# Edits to a minibinder against a bacterial GIY-YIG catalytic domain protein

Target sequence: MDPGPRRGDGGMMEKKFWVYMLASKEYGTLYIGVTSDLKKRIWEHKSKVAEGFTEKYDVQNLVWFEEHQNAESAITREKQMKEWKREWKLNRIKDMNPEWRDLYEDICK

Starting binder: MTPEEILRQAIREARAEPGATKESVIIAMLERYEEAKEREAAEGDPEAPSSPKVDEAYNDLMKFIREVRAQ

Predicted complex (target, then binder):
């Protein structure tokens, strides 16, 4: 039998963190979040919606994200962005993702 | 459970894990905080201000992170 899994720290020194925005549709309702694992978090959100709970807002498309090197930076940024005018958030989305594509497909490649 | 209660429980559970580190505790706290925020957003308006309880949890999380990093 092969030995069990090795330690997960070979070559990896620190975890990365992500600030992200979800949208219901182009120019739709926005949600701003922070996570240590972007792919997993977005998958979890989409899975909850798919399980048949109809949410008041169908906010599940990943339209913007930003990588951070530590938790404090990401959480501080998320809090800051939560206070922005909606127009400022929309401008950031348009800069990165003018077509409002669901970027989940891109991060999963 | 309230977001504050969720965060406190996440800290206890993360500290009890074999091999827990300051970083693994921070990650666990962040995940629980984010889940609480998502739950509140799903039940109301995602663009509304966070509840006072979520804001308190945010402050506790940031205080813990800063204390850990000052070491």
């Amino acid at each position: 039998m092969d030995p069990g899994p090795r330690r997960g720290d070979g070559g990896m020194m620190e975890k990365k963190f992500w600030v992200y925005m979800l949208a219901s549709k182009e120019y739709g309702t926005l949600y701003i979040g922070v996570t240590s694992d972007l792919k997993k978090r977005i998958w979890e959100h989409k899975s909850k919606v798919a399980e048949g709970f109809t949410e008041k807002y169908d906010v599940q498309n990943l339209v913007w994200f930003e990588e951070h090197q530590n938790a404090e930076s990401a959480i501080t940024r998320e809090k800051q962005m939560k206070e922005w005018k909606r127009e400022w958030k929309l401008n950031r989305i348009k800069d990165m993702n003018p077509e409002w594509r669901d970027l989940y497909e891109d991060i999963c490649k | 459970m309230t977001p504050e209660e969720i965060l406190r429980q996440a800290i206890r559970e993360a500290r009890a894990e074999p091999g827990a580190t300051k970083e693994s505790v921070i990650i666990a706290m962040l995940e629980r905080y984010e889940e609480a925020k998502e739950r509140e957003a799903a039940e109301g308006d995602p663009e509304a201000p966070s509840s006072p309880k979520v804001d308190e949890a945010y402050n506790d999380l940031m205080k813990f992170i800063r204390e850990v990093r000052a070491q």

None of these binders was made or assayed, so every structure and binding effect described here is a prediction.

## Design 1: I27D and E31Y

Both edits fell in the binder's second helix, where Ile27 rested against target Lys15, Phe17 and Ser36, and Glu31 grazed target Ser36 and Arg41. The design scored below the starting binder, which remained the current lead. Asp27 paired with target Lys15 and hydrogen-bonded to Ser36 but left Phe17, while Tyr31 made only glancing contacts. Losing nonpolar cover on Phe17 may have hurt, though either edit could be responsible.

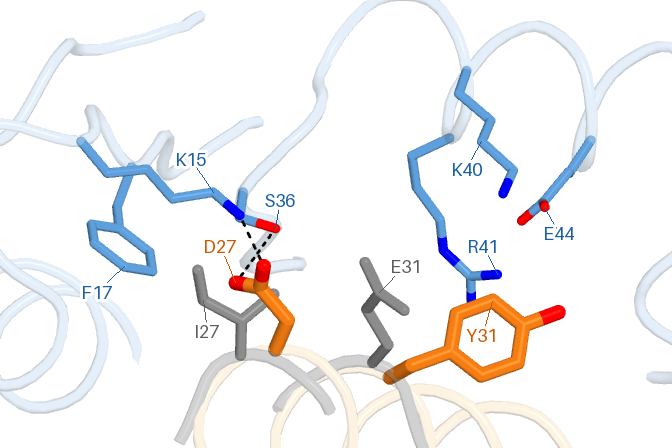
I27D and E31Y near target Lys15, Phe17, Ser36 and Arg41, with old side chains in gray, new ones in orange and target residues in blue. Here and below, any dashes link polar atoms that lie close in one sampled model; only those that persist from model to model count as bonds in the text.

## Design 2: L30F

Binder Leu30, also in helix 2, sat in a largely nonpolar patch formed by target Phe17, Val34, Thr35 and Ile75. Phenylalanine gave a poorer predicted binder. The ring kept those neighbors and added target Ala71 and Ala74, so extra contact alone was not enough; perhaps its rigid bulk fitted less comfortably.

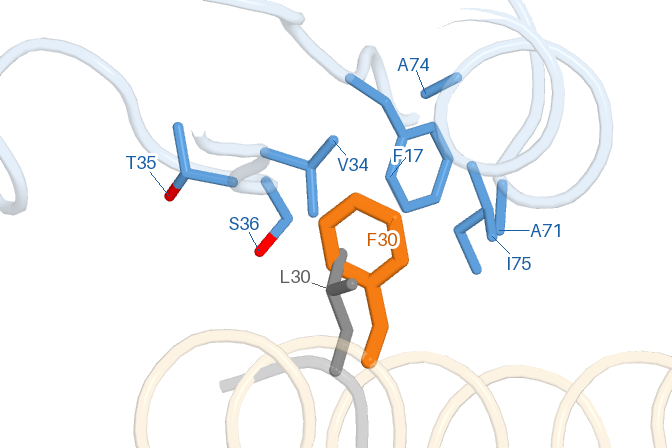
L30F among target Phe17, Val34, Thr35, Ala71, Ala74 and Ile75.

## Design 3: I27Y and L30W

Large aromatics replaced binder Ile27, beside target Lys15, Phe17 and Ser36, and Leu30, in the neighboring nonpolar patch. This design scored far below the current lead. Tyr27 traded target Ser36 for Ala71, and Trp30 held on to Ile75 alone. The tryptophan was probably too large for the patch, although its effect was not separated from the tyrosine's.

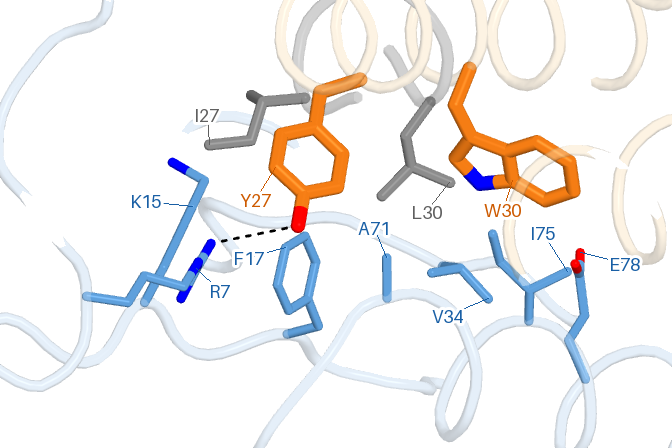
I27Y and L30W with target Lys15, Phe17, Val34, Ala71 and Ile75.

## Design 4: E38D and E47A

Binder Glu38, in helix 2, lay against target Tyr31 and formed salt bridges with Arg41 and Lys48. Binder Glu47, in the following loop, touched target Thr29 and Leu30, hydrogen-bonded to the Leu30 backbone and paired with Arg86. Shortening both made a poorer predicted binder. Asp38 gave up its salt bridges for hydrogen bonds to target Phe53 and Thr54, and Ala47 had no lasting partner. The lost charge pairs are a plausible cause, but the blame cannot be divided.

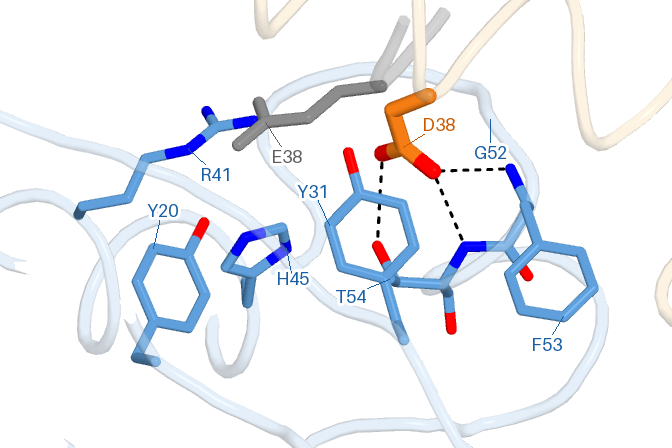
E38D with target Tyr31, Arg41, Gly52, Phe53 and Thr54.

## Design 5: L30D

This edit put a carboxylate in place of binder Leu30, among target Phe17, Val34, Thr35 and Ile75. The result was a much poorer predicted binder. It could not be placed reliably on the target, so there were no new contacts to interpret. Burying a charge against nonpolar groups costs it its surrounding water, which likely explains the loss.

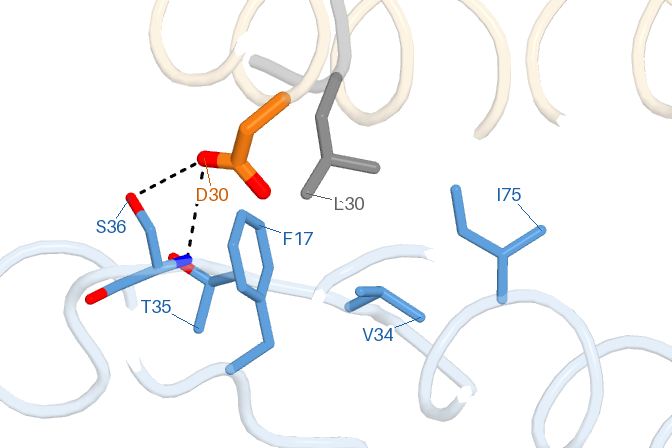
L30D and target Phe17, Val34, Thr35 and Ile75.

## Design 6: A42K

Binder Ala42, late in helix 2, had no consistent contact with the target. With lysine there, the design scored level with the current lead and was not kept. Lys42 merely brushed target Lys56, and presumably stayed too exposed to matter.

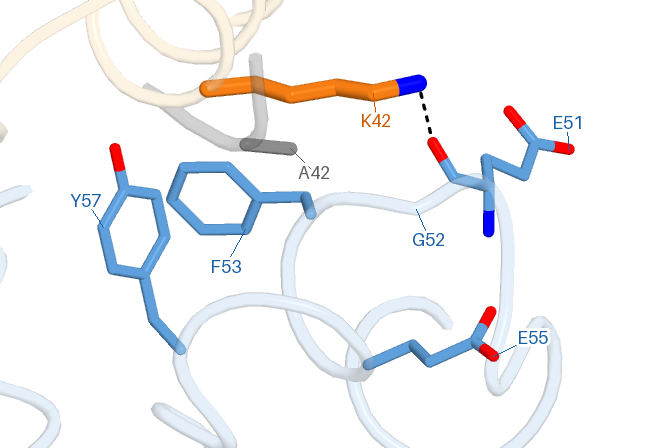
A42K near target Glu51, Gly52, Phe53, Glu55 and Tyr57.

## Design 7: L30M and A36V

Two helix 2 residues changed: binder Leu30, against target Phe17, Val34, Thr35 and Ile75, and Ala36, which had no regular target partner. The design was a better predicted binder and became the current lead, carrying both edits forward.

Met30 kept the leucine's neighbors and added target Ser36, while Val36 stayed off the interface. Nearby, binder Glu31 settled against target Thr35, and binder Glu34 and Lys37 gained contacts with target Tyr31. Flexible methionine may have let the helix seat more closely, but an indirect contribution from valine cannot be excluded.

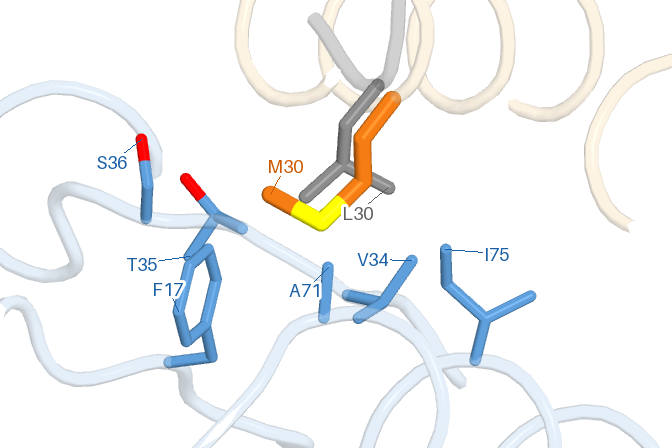
L30M among target Phe17, Val34, Thr35, Ser36 and Ile75.

## Design 8: D55N

In helix 3, binder Asp55 formed a salt bridge with target Lys79. Its neutral counterpart scored about the same as the current lead, which stayed in place. Asn55 hydrogen-bonded to the same lysine, suggesting that a polar partner was sufficient.

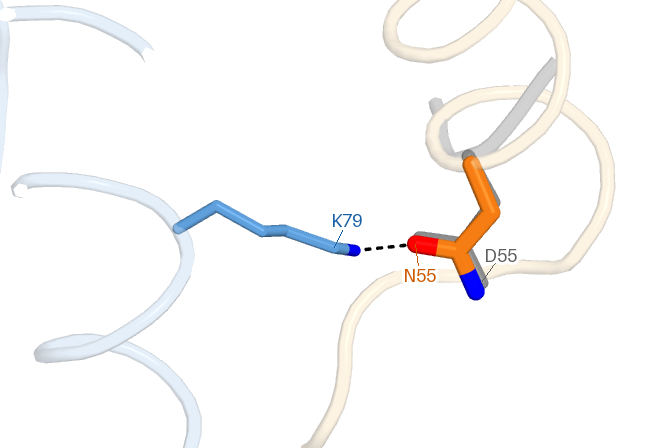
D55N beside target Lys79.

## Design 9: E23K and E38R

Two acids in helix 2 became basic. Binder Glu23 only skimmed target Lys15 and Phe17, whereas Glu38 touched target Tyr31, hydrogen-bonded to His45 and paired with Arg41 and Lys48. The design fell below the current lead. Lys23 remained peripheral. Arg38 still lay against target Tyr31 and His45, but lost the salt bridges and brought positive charge close to Arg41. That repulsion is the likelier cause, although neither edit was tried alone.

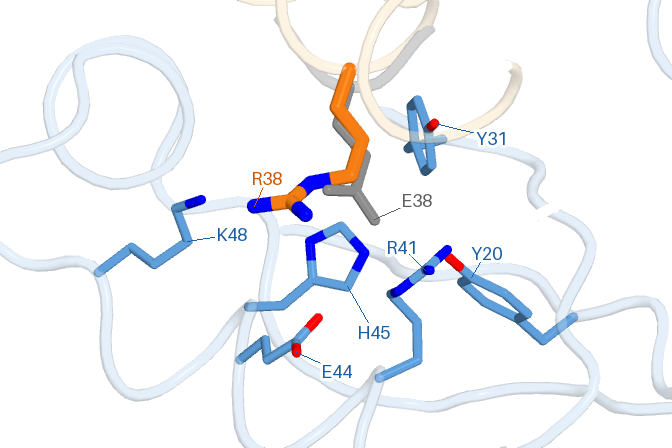
E38R with target Tyr31, Arg41, His45 and Lys48.

## Design 10: Y33R

Binder Tyr33, midway along helix 2, made only slight contact with target Glu78. Arginine there produced a far poorer predicted binder. Arg33 did form a salt bridge with Glu78, but binder Glu31 lost contacts with target Thr35 and Ser36, and binder Glu34 lost a hydrogen bond to target Tyr20 and ended up near the like-charged Glu78. The new ion pair seems to have come at the expense of the helix's fit.

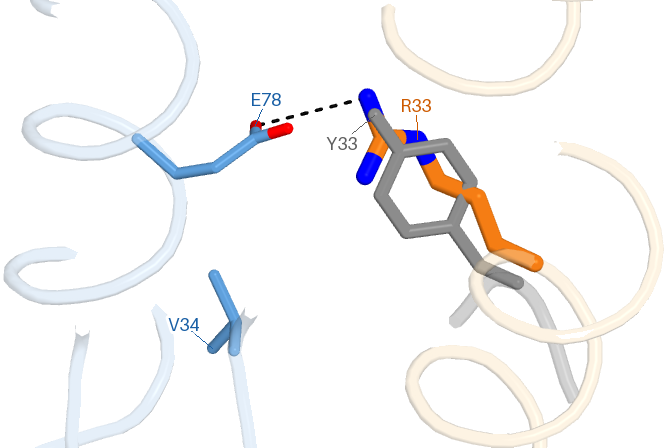
Y33R near target Val34 and Glu78.

## Design 11: E31L

In the current lead, binder Glu31 hydrogen-bonded to target Thr35 and Ser36 and formed a salt bridge with Arg41. The leucine version scored lower. Leu31 found no stable contact, and binder Met30 slipped away from target Ser36. This spot, with its hydroxyls and positive charge, apparently needed polar interactions that leucine could not supply.

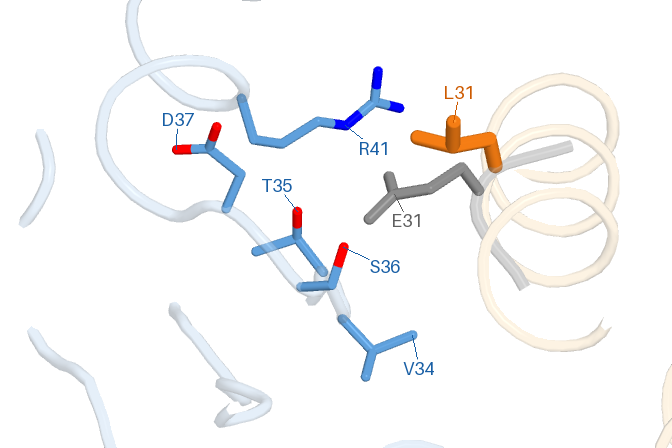
E31L with target Thr35, Ser36 and Arg41.

## Design 12: E38Y

Tyrosine replaced binder Glu38, the partner of target Tyr31, Arg41, His45 and Lys48. The design was neither a better nor a poorer predicted binder, and the glutamate was retained. Tyr38 lay against target Tyr31, His45, Lys48 and Tyr57, and made a backbone hydrogen bond to Tyr31. Aromatic packing probably made up for the salt bridges, so a negative charge was not essential here.

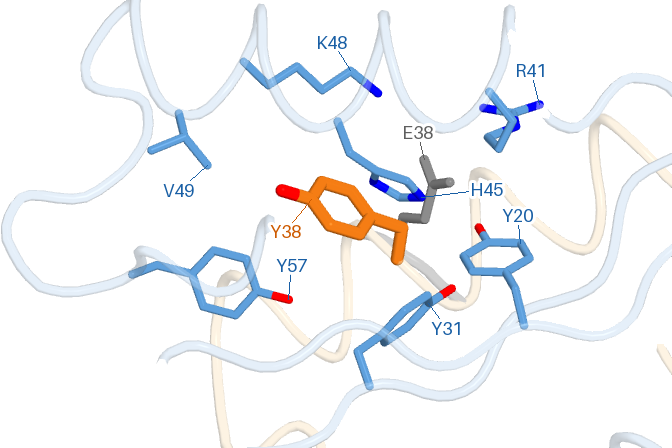
E38Y among target Tyr31, Arg41, His45, Lys48 and Tyr57.

## Design 13: M30Q and P46I

Binder Met30 occupied the patch around target Phe17, Val34 and Ile75. Binder Pro46, in the loop, touched target Thr29 and Tyr57, with a backbone hydrogen bond to Lys82. Changing both left the design roughly even with the current lead, and neither edit was adopted.

Gln30 stayed in the patch and hydrogen-bonded to the target's Val34 backbone, though it lost Thr35 and Ser36. Ile46 additionally reached target Tyr31, Phe53 and Val59. Both edits may have been harmless, or a gain in the loop may have offset a loss in the helix.

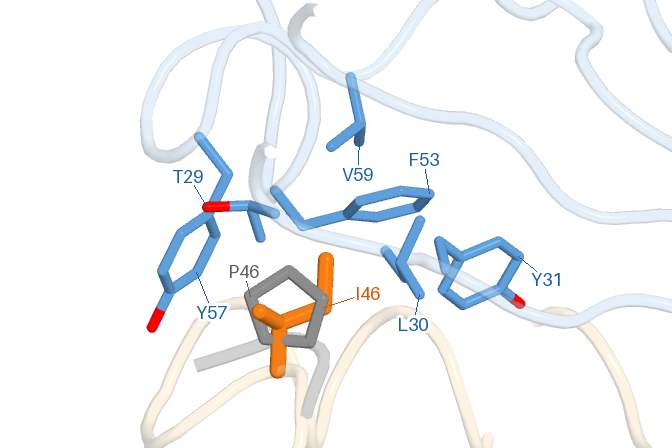
P46I with target Thr29, Tyr31, Phe53, Tyr57 and Val59.

## Design 14: R69K

Near the end of helix 3, binder Arg69 was in marginal contact with target Glu72. Lysine scored on a par with the current lead and was not carried forward. Lys69 made a salt bridge with Glu72, but such a pair at the exposed edge of an interface probably adds little.

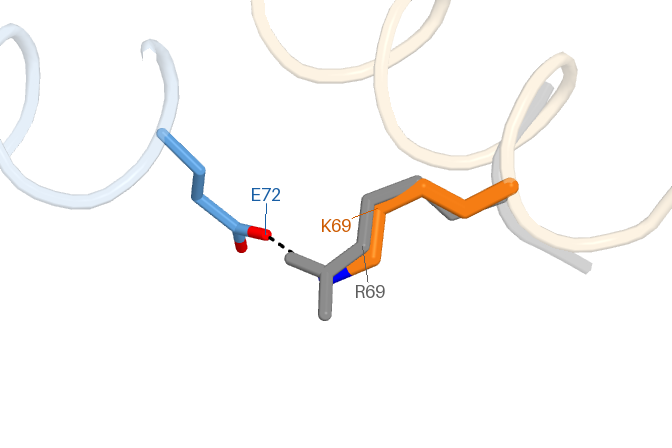
R69K beside target Glu72.

## Design 15: E56A

Binder Glu56, in helix 3, had no persistent contact with the target. The alanine design scored above the current lead and replaced it. Ala56 did not engage the target either, and the only gain was that binder Ile65 returned to target Glu72, as in the starting binder. The contacts do not really explain the result; alanine's preference for helices may have steadied the binder.

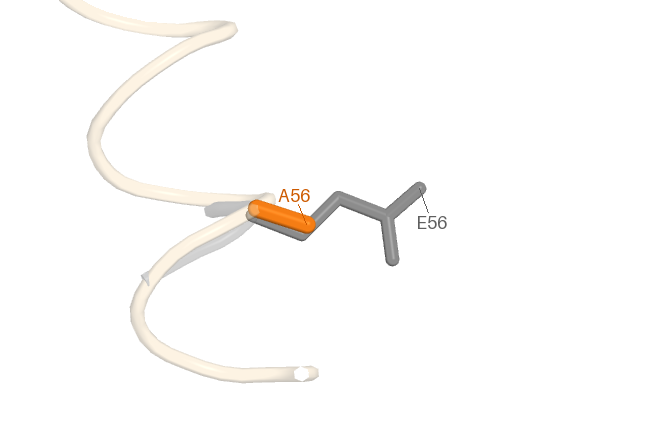
E56A, with no target residue close enough to be drawn.

## Design 16: K37L and A48W

Binder Lys37, in helix 2, hydrogen-bonded to target Tyr31 and the Ile32 backbone and paired with Glu78. In the loop, binder Ala48 made a backbone hydrogen bond to target Lys82. Together the edits gave a poorer predicted binder. Leu37 and Trp48 each only grazed Lys82, and binder Glu31 lost its hold on target Thr35. Removing the lysine's polar network is a likely cause, but the tryptophan may share the responsibility.

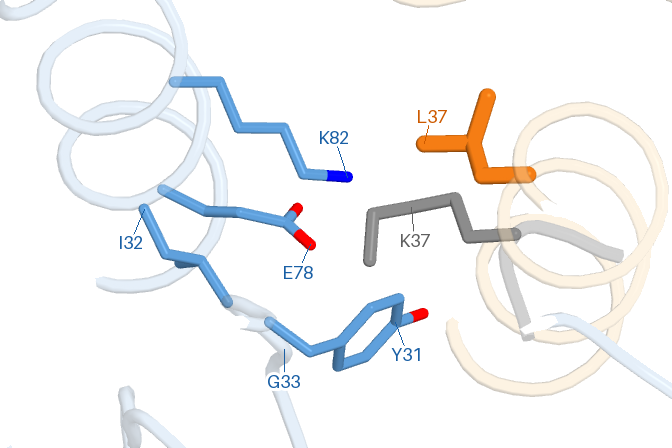
K37L with target Tyr31, Ile32, Glu78 and Lys82.

## Design 17: Y33R

This edit was tried again in the lead containing Ala56, where binder Tyr33 rested against target Val34. It scored far below the current lead. As in design 10, Arg33 paired with target Glu78, while binder Glu31 lost contacts with target Thr35 and Ser36, and binder Glu34 lost its bond to target Tyr20. The repeated pattern suggests that tyrosine helped position the helix in a way arginine could not.

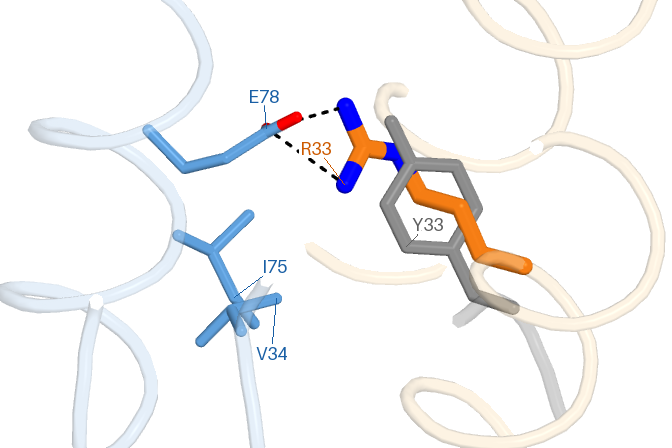
Y33R near target Val34, Ile75 and Glu78.

## What this target wants from a binder

The best overall was design 15, carrying L30M, A36V and E56A. It was a far better predicted binder than the start, with a confidently modelled interface.

Final binder: MTPEEILRQAIREARAEPGATKESVIIAMMERYEEVKEREAAEGDPEAPSSPKVDAAYNDLMKFIREVRAQ

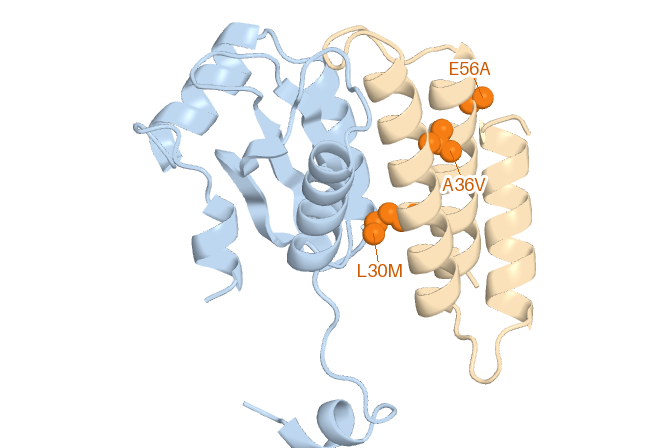
The final complex, with the target in pale blue, the binder in pale orange and side chains that differ from the start as orange spheres.

The predictions favor a flexible, uncharged side chain of moderate size at binder position 30, against target Phe17, Val34 and Ile75. Methionine was in the best design, and glutamine was tolerated alongside P46I. Aromatic rings and aspartate fared poorly. Isoleucine at 27 covered the adjoining surface, and tyrosine at 33 appeared worth keeping despite its modest contact.

Along the rest of helix 2, the predictions favor matched polar groups: Glu31 for target Thr35, Ser36 and Arg41, and Lys37 for target Tyr31, the Ile32 backbone and Glu78. Binder Glu34, never edited, hydrogen-bonded to target Tyr20, Tyr31 and the Val34 backbone. Position 38 accepted glutamate or tyrosine, while aspartate and arginine appeared only in paired edits that scored lower.

In the loop, binder Glu47 paired with target Arg86, and the backbone at 46 and 48 bonded to target Lys82. In helix 3, binder Tyr58, Leu61 and Met62 covered target Ile75, and binder Arg66 paired with target Glu72, though none of these helix 3 residues was varied. The edits at binder positions 42, 55 and 69 made little difference, while alanine was favored at 56, away from the interface.

Above all, the predictions argue against bulk or charge at position 30, leucine at 31 and arginine at 33. Added contacts and salt bridges did not reliably help, and the favored designs preserved the fit of helix 2 against the target.